Mutating an antibody Fv against ubiquitin-like protein 5

The starting design was an antibody Fv that sat on a loop-rich patch of eukaryotic ubiquitin-like protein 5, with the heavy chain supplying most of the interface. Every structure and every verdict on binding here was predicted, and none was measured. Residues are numbered sequentially along each chain, not by an antibody scheme.

Target: IDLRKEMIEVNCIDRLGKMTKVRCSESDTIGDLKELVADQVGTSAERIILKKWYTVFKDHICLRDYEITHLFEIEIYYK

Starting design: VH: QVQLVQSGGGLVKPGGSLRLSCAASGFNLDLWPMSWIRQAPGKGLEWVSDINDDGDETEYADFVKGRLTISRDNVKNSMYLHMNSLRVEDTAVYYCARQSYSGLVWGQGTLVTVSA VL: EIVMTQSPGTLSLSPGETATLSCRASQMDINNKVAWYQQRRGQAPRLLIYGTSNRDTDTPDRFRGSGSGTDFILTISRLEPEDFAVYYCQYRSRGTFTFGQGTKLEIK

Predicted starting complex, target first:
Amino acid sequence: IDLRKEMIEVNCIDRLGKMTKVRCSESDTIGDLKELVADQVGTSAERIILKKWYTVFKDHICLRDYEITHLFEIEIYYK
Amino acid sequence: QVQLVQSGGGLVKPGGSLRLSCAASGFNLDLWPMSWIRQAPGKGLEWVSDINDDGDETEYADFVKGRLTISRDNVKNSMYLHMNSLRVEDTAVYYCARQSYSGLVWGQGTLVTVSA
Amino acid sequence: EIVMTQSPGTLSLSPGETATLSCRASQMDINNKVAWYQQRRGQAPRLLIYGTSNRDTDTPDRFRGSGSGTDFILTISRLEPEDFAVYYCQYRSRGTFTFGQGTKLEIK
């Protein structure tokens, strides 16, 4: 049985406008997404802050609970 | 679907008290900061108060500070505006709103009338 | 504190025409993001445009937002009868909200 239901692509953009596309699941946590982003940009996940305008995403919450959907644009900031 | 259902308005005399309620449906309130906004009859929108997702940071407009108190009960998936020492100029429709990424998602509004 | 000033106060047009609604911030802010809300008579406001130029999910494509710096525009092409309403712009700074005073779009 394929449990990859609701695979999505998220667009993570940094302060310089560089976009990193990340394939993930709606069931992944923000922490999981940070690990994927960190691998692609060459840093550690604990240094990454993910935001959308006025919302700073919390690591233990699933993407689905934040209503993050396919092609959603997320902002990357660094500690 | 994301909804905010409001209740608790009505007619009160000056100096009176009310508690407005805002119940969230279709989402977990505990993930989102919330707002109260009011609109006097025939007037524009006026921000009243904000509360963060955890409930430990609140902000109030200068004109209502000390008389109105925002609170949330994340277990009941609800937000409240505790109104005391009401004045005639507090007569308005009061909206609760979720602070979503893009902007506000509004409840249907609750009328508060303060009249002798 | 940032004040949002909308103009005109009232705009009288006919269906099929194009409306241009302006919103000006009193000072430049690094975050430069404006939302637009529509409020039909007797209803709660609803989000139309966010982040200055992005349409919300249910917003028809005849609604277009633009602007930069302190000047922001909502353009509504091919006006429909349901578009005659009051429009509010909103600037959101960290921890605060500022609404413009509204522009009433009324049928001529």

Heavy-chain Y101, in CDR-H3, lay against target K52, T55, F57 and F72 and hydrogen-bonded to the backbone of target Y66. In CDR-H1, heavy-chain L31 rested on target I61 and D65, and heavy-chain W32 on target Y66 and E67. Salt bridges joined heavy-chain D53 and D54, in CDR-H2, to target K58, and heavy-chain R98 to target E67. Light-chain K33 and Y50 leaned on target W53, while light-chain R92, in CDR-L3, met target Y54 through packing and a backbone hydrogen bond.

The first design carried heavy-chain F27V and L31N with light-chain R92E, and by the model it was less likely to bind than the start. The valine gave up a faint contact with target E67, and the asparagine kept target I61 while trading D65 for Y66. The glutamate retained the backbone hydrogen bond to target Y54 but not the packing, and heavy-chain Y101 lost target T55. Thinner packing in several places may have been the cost.

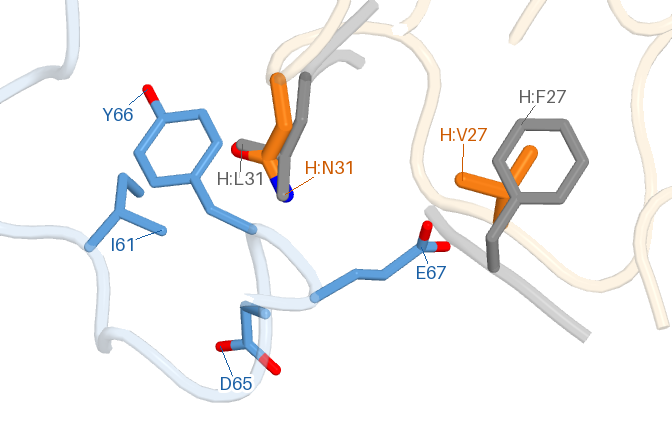
Heavy-chain L31N and F27V near target I61, D65, Y66 and E67, with old side chains gray, new ones orange and target residues blue. In every panel, a dashed line is a polar contact in that particular model; some don't hold up in repeat predictions, and the text doesn't count them.

Heavy-chain W32N and D53E made a design far less likely to bind than the start. It could not be placed reliably, so only the old contacts offered clues. Asparagine probably could not replace the broad indole face on target Y66 and E67, though lengthening the acid paired with target K58 may also have mattered.

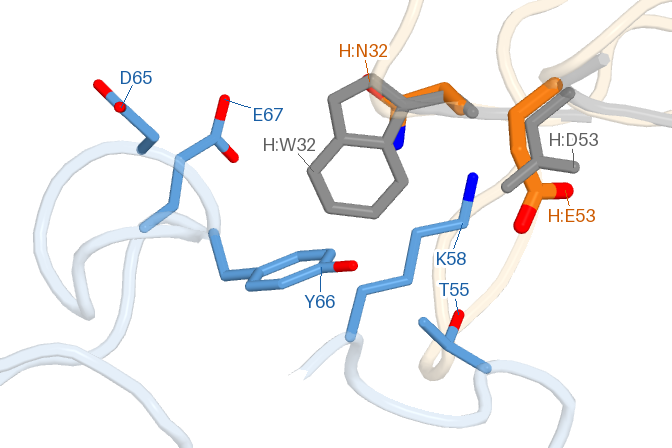
Heavy-chain D53E and W32N, laid onto the earlier design's pose, with target T55, K58, D65, Y66 and E67.

With heavy-chain R98K and Y101E, the model found binding far less likely and settled on no trustworthy pose. Lysine preserved the charge that had paired with target E67. Glutamate was the more drastic change, putting an acid where a ring had met target F57 and F72, but neither mutation was tested alone.

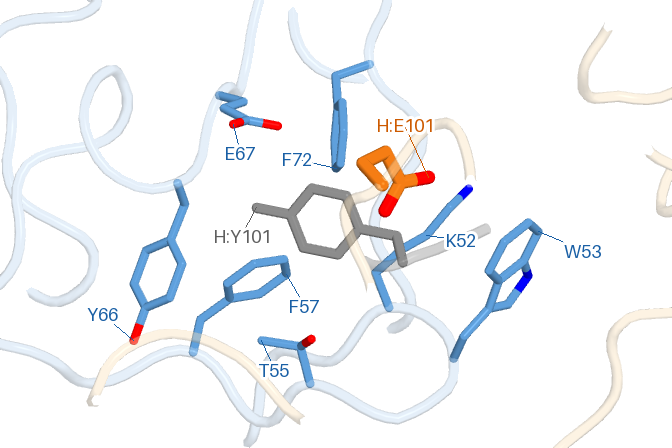
Heavy-chain Y101E among target K52, T55, F57, Y66 and F72.

Heavy-chain D53W and Y101I, together with light-chain R94W, left the Fv less likely to bind than the start. The isoleucine lay against target K52, F57, I68 and F72 but lacked tyrosine's hydrogen bond. Heavy-chain W53 rested on target K58, and both salt bridges to that lysine disappeared, as did the hydrogen bond from light-chain R92. The pose shifted, CDR-H1 gained contacts, and light-chain W94 spread over target I13 to R15 and E75 to Y77. The added surface apparently did not repay the lost polar pairings.

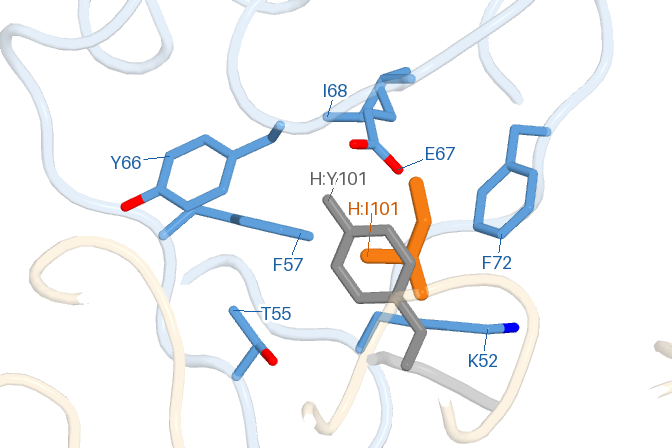
Heavy-chain Y101I with target K52, F57, Y66, I68 and F72.

A design with heavy-chain D54L and Y101D was less likely to bind, by the model. The leucine only grazed target K58, where aspartate had formed a salt bridge. Heavy-chain D101 gained a salt bridge to target K52 and still met F72, but lost T55, F57 and the bond to Y66. Light-chain R92 also lost its hydrogen bond. One new charge pair seemed too little compensation.

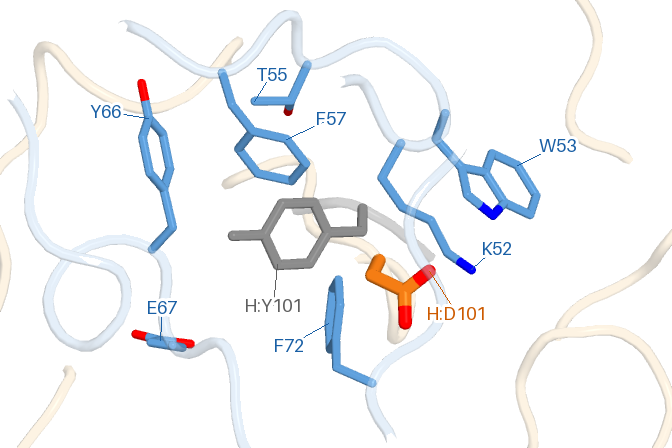
Heavy-chain Y101D beside target K52, T55, F57, Y66 and F72.

Pairing heavy-chain D53Y with light-chain K33D lowered the predicted likelihood of binding. The tyrosine lay along target K58 but could not pair with its charge, while the aspartate touched target W53 much as lysine had. The missing salt bridge was the visible loss, although the light-chain charge reversal could have contributed.

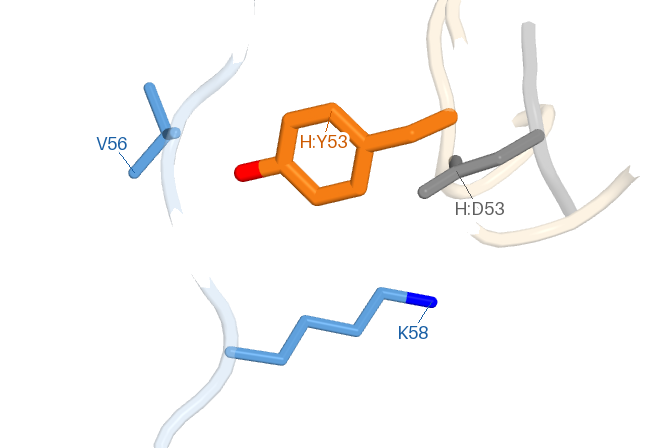
Heavy-chain D53Y next to target V56 and K58.

Heavy-chain D53L and Y101L gave a design far less likely to bind than the start, with no dependable placement. Leucine could supply neither the charge that had met target K58 nor the hydroxyl that tyrosine offered near target Y66. Hydrophobic bulk alone seemed insufficient for this pair of positions.

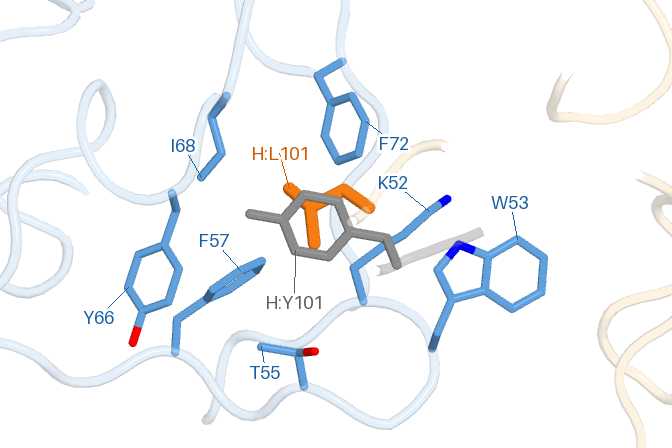
Heavy-chain Y101L with target K52, F57, Y66, I68 and F72.

When heavy-chain W32Y was combined with light-chain R92V, binding became far less likely in the model, and the pose was uncertain. Tyrosine offered target Y66 and E67 a smaller ring, and valine had less reach than the arginine that had lain along target Y54. Either could have been responsible.

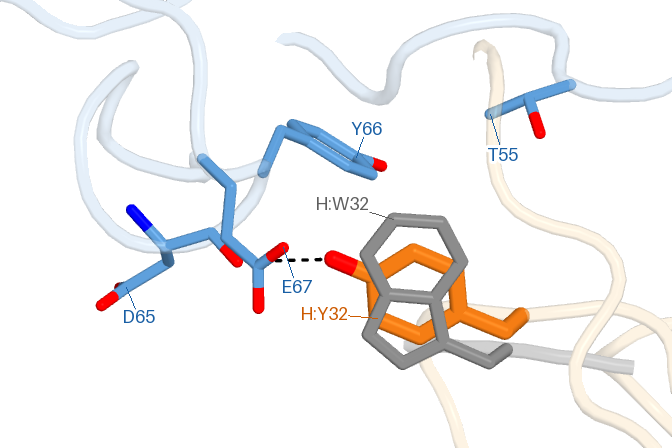
Heavy-chain W32Y near target T55, D65, Y66 and E67.

The next design, with heavy-chain D53E and Y101D and light-chain Y50W, was far less likely to bind than the start. Its contacts could not be read with confidence. Y101D had allowed a defined pose earlier, which suggested a part for the longer acid near target K58 or the bulkier framework ring beside target W53.

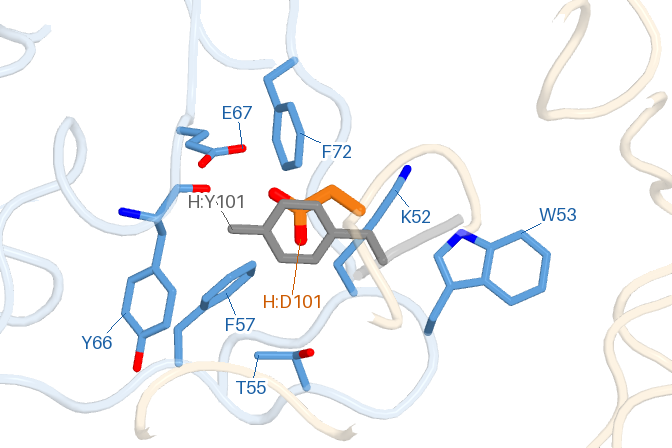
Heavy-chain Y101D among target K52, W53, F57, Y66 and F72.

Heavy-chain L31V and W32N with light-chain K33Y made predicted binding far less likely, and no reliable complex emerged. The mutations shrank the side chains covering target I61, D65, Y66 and E67 and put a ring beside target W53. Every replacement of heavy-chain W32 had now fared very poorly, though always in company, and the start remained the best design so far.

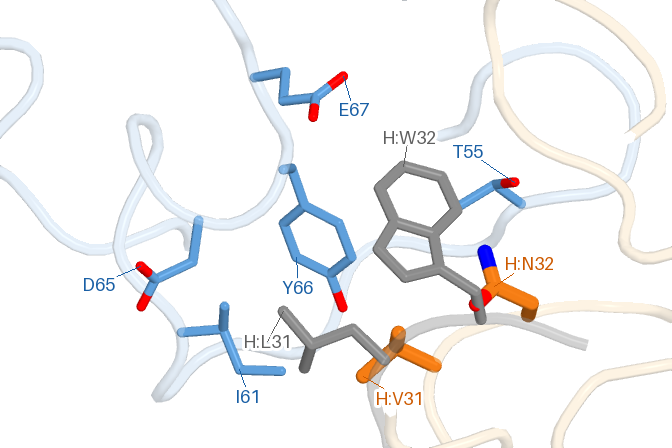
Heavy-chain L31V and W32N with target I61, D65, Y66 and E67.

Heavy-chain L31A with light-chain S93T and R94E made the Fv more likely to bind, by the model. The alanine sat against target I61 and Y66, and heavy-chain N28 gained a hydrogen bond to target D65, perhaps using room the leucine had vacated. Heavy-chain D53 added packing against target K58. Light-chain T93 brushed target Y54, and light-chain E94 formed a salt bridge with target K51, a residue unsuited to pairing with the former arginine. All three mutations were carried forward in the best design so far.

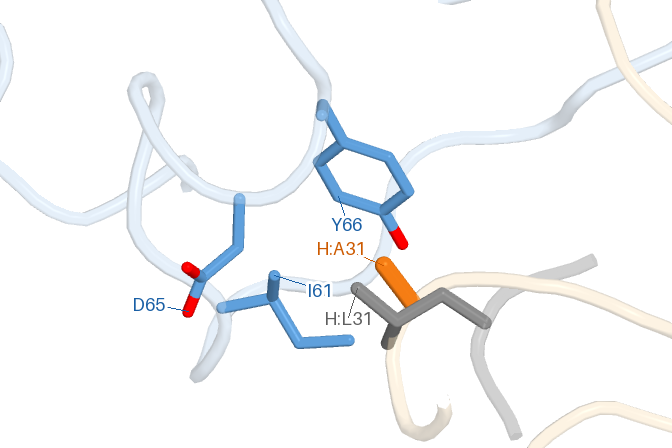
Heavy-chain L31A beside target I61, D65 and Y66.

Adding heavy-chain D30E and S102N gave a design more likely to bind than the best design so far. The aspartate had only skimmed target I61, whereas glutamate, one methylene longer, lay against it and hydrogen-bonded to target H60. The asparagine dropped serine's slight contact with target W53, and light-chain E94 lost its salt bridge. The extra reach plausibly outweighed those losses, and both mutations were kept.

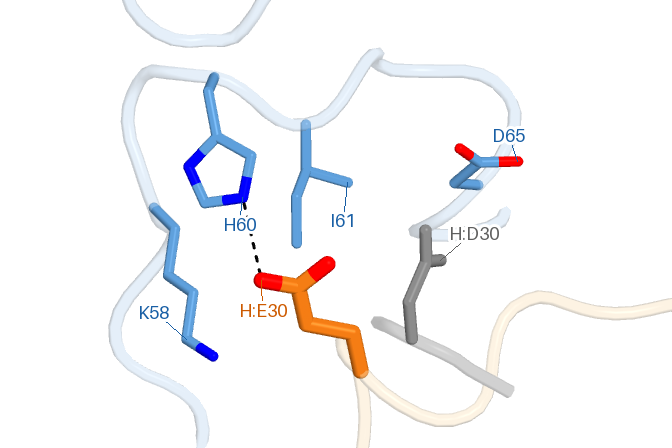
Heavy-chain D30E with target K58, H60, I61 and D65.

On that background, heavy-chain L29F and light-chain K33F made binding far less likely, by the model. Light-chain F33 settled against target W53, where lysine had only brushed target W53 and Y54. Heavy-chain position 29 had no lasting target contact before or after, yet its neighbor E30 lost the hydrogen bond to target H60. The larger ring may have disturbed CDR-H1 from within. Neither mutation was kept.

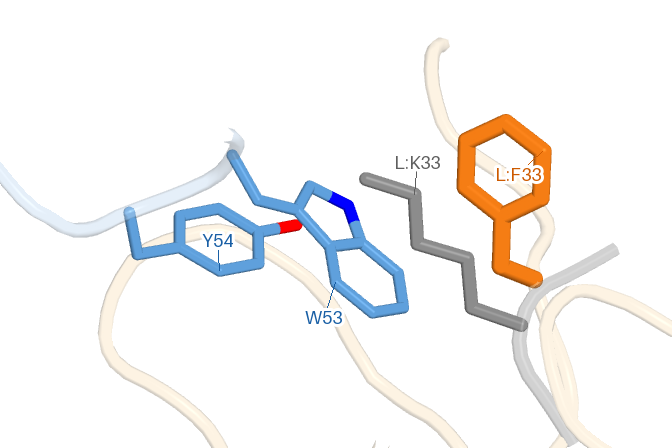
Light-chain K33F next to target W53 and Y54.

With heavy-chain P33G and light-chain N32D, the Fv was more likely to bind than the best design so far. Neither position held a steady target contact in either form. Elsewhere, heavy-chain Y101 gained target W53, and heavy-chain D53 lost its packing against target K58. Glycine may have let CDR-H1 relax, but the contacts did not clearly explain the result. This became the best design so far.

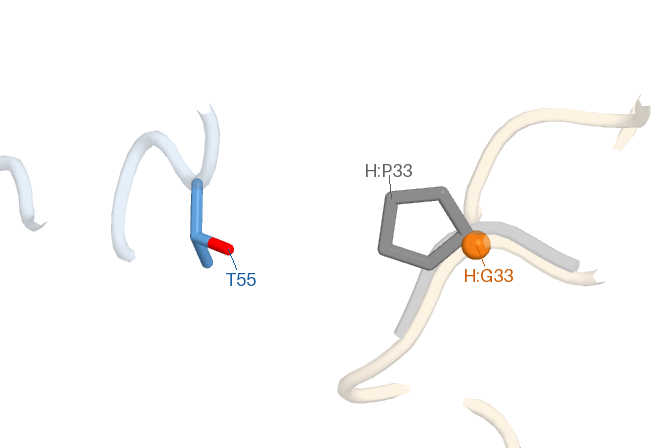
Heavy-chain P33G near target T55.

Heavy-chain A31L and light-chain T93I produced a design that the model found far less likely to bind. The restored leucine covered target I61, D65 and Y66, where alanine had by then met only Y66. Light-chain I93 gained a backbone hydrogen bond to target Y54, and light-chain K33 closed in on target W53. However, heavy-chain N28 lost its hold on target D65, and heavy-chain E30 its bond to target H60. Leucine probably crowded out its neighbors' polar contacts, and both mutations were discarded.

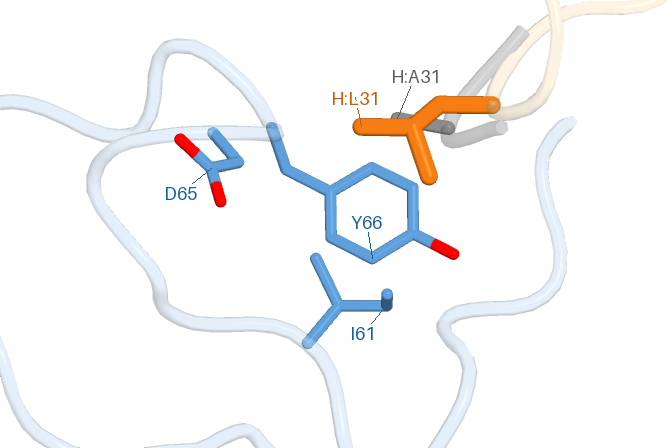
Heavy-chain A31L beside target I61, D65 and Y66.

The best design overall therefore carried heavy-chain D30E, L31A, P33G and S102N with light-chain N32D, S93T and R94E. By the model it was far more likely to bind than the start, and its interface was predicted with confidence.

Final design: VH: QVQLVQSGGGLVKPGGSLRLSCAASGFNLEAWGMSWIRQAPGKGLEWVSDINDDGDETEYADFVKGRLTISRDNVKNSMYLHMNSLRVEDTAVYYCARQSYNGLVWGQGTLVTVSA VL: EIVMTQSPGTLSLSPGETATLSCRASQMDINDKVAWYQQRRGQAPRLLIYGTSNRDTDTPDRFRGSGSGTDFILTISRLEPEDFAVYYCQYRTEGTFTFGQGTKLEIK

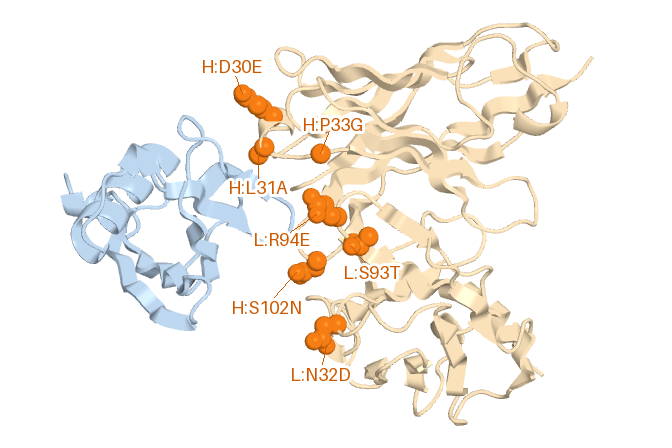
The whole final complex, with the target pale blue, the binder pale orange and side chains that differ from the start as orange spheres.

Against this target, the predictions favored an aromatic core: tyrosine at heavy-chain 101, lying among target K52, W53, T55, F57, Y66 and F72 and bonding to the Y66 backbone, and tryptophan at heavy-chain 32, across target Y66 and E67. Around it they favored complementary charges, with heavy-chain R98 facing target E67 and heavy-chain E30 and D54 facing target K58. In CDR-H1, a small residue at position 31 appeared to leave heavy-chain N28 and the long E30 free to bond to target D65 and H60. The light chain contributed less, chiefly E94 against target Y54.

The predictions disfavored designs that replaced either core aromatic, altered the aspartates at heavy-chain 53 or 54, or added bulk at heavy-chain 29 or 31. Because mutations always came in groups, these preferences remained inferences. The broad pattern was that extra packing did not rescue designs that gave up key polar contacts, and that the gains came from adjusting the rim of an intact core.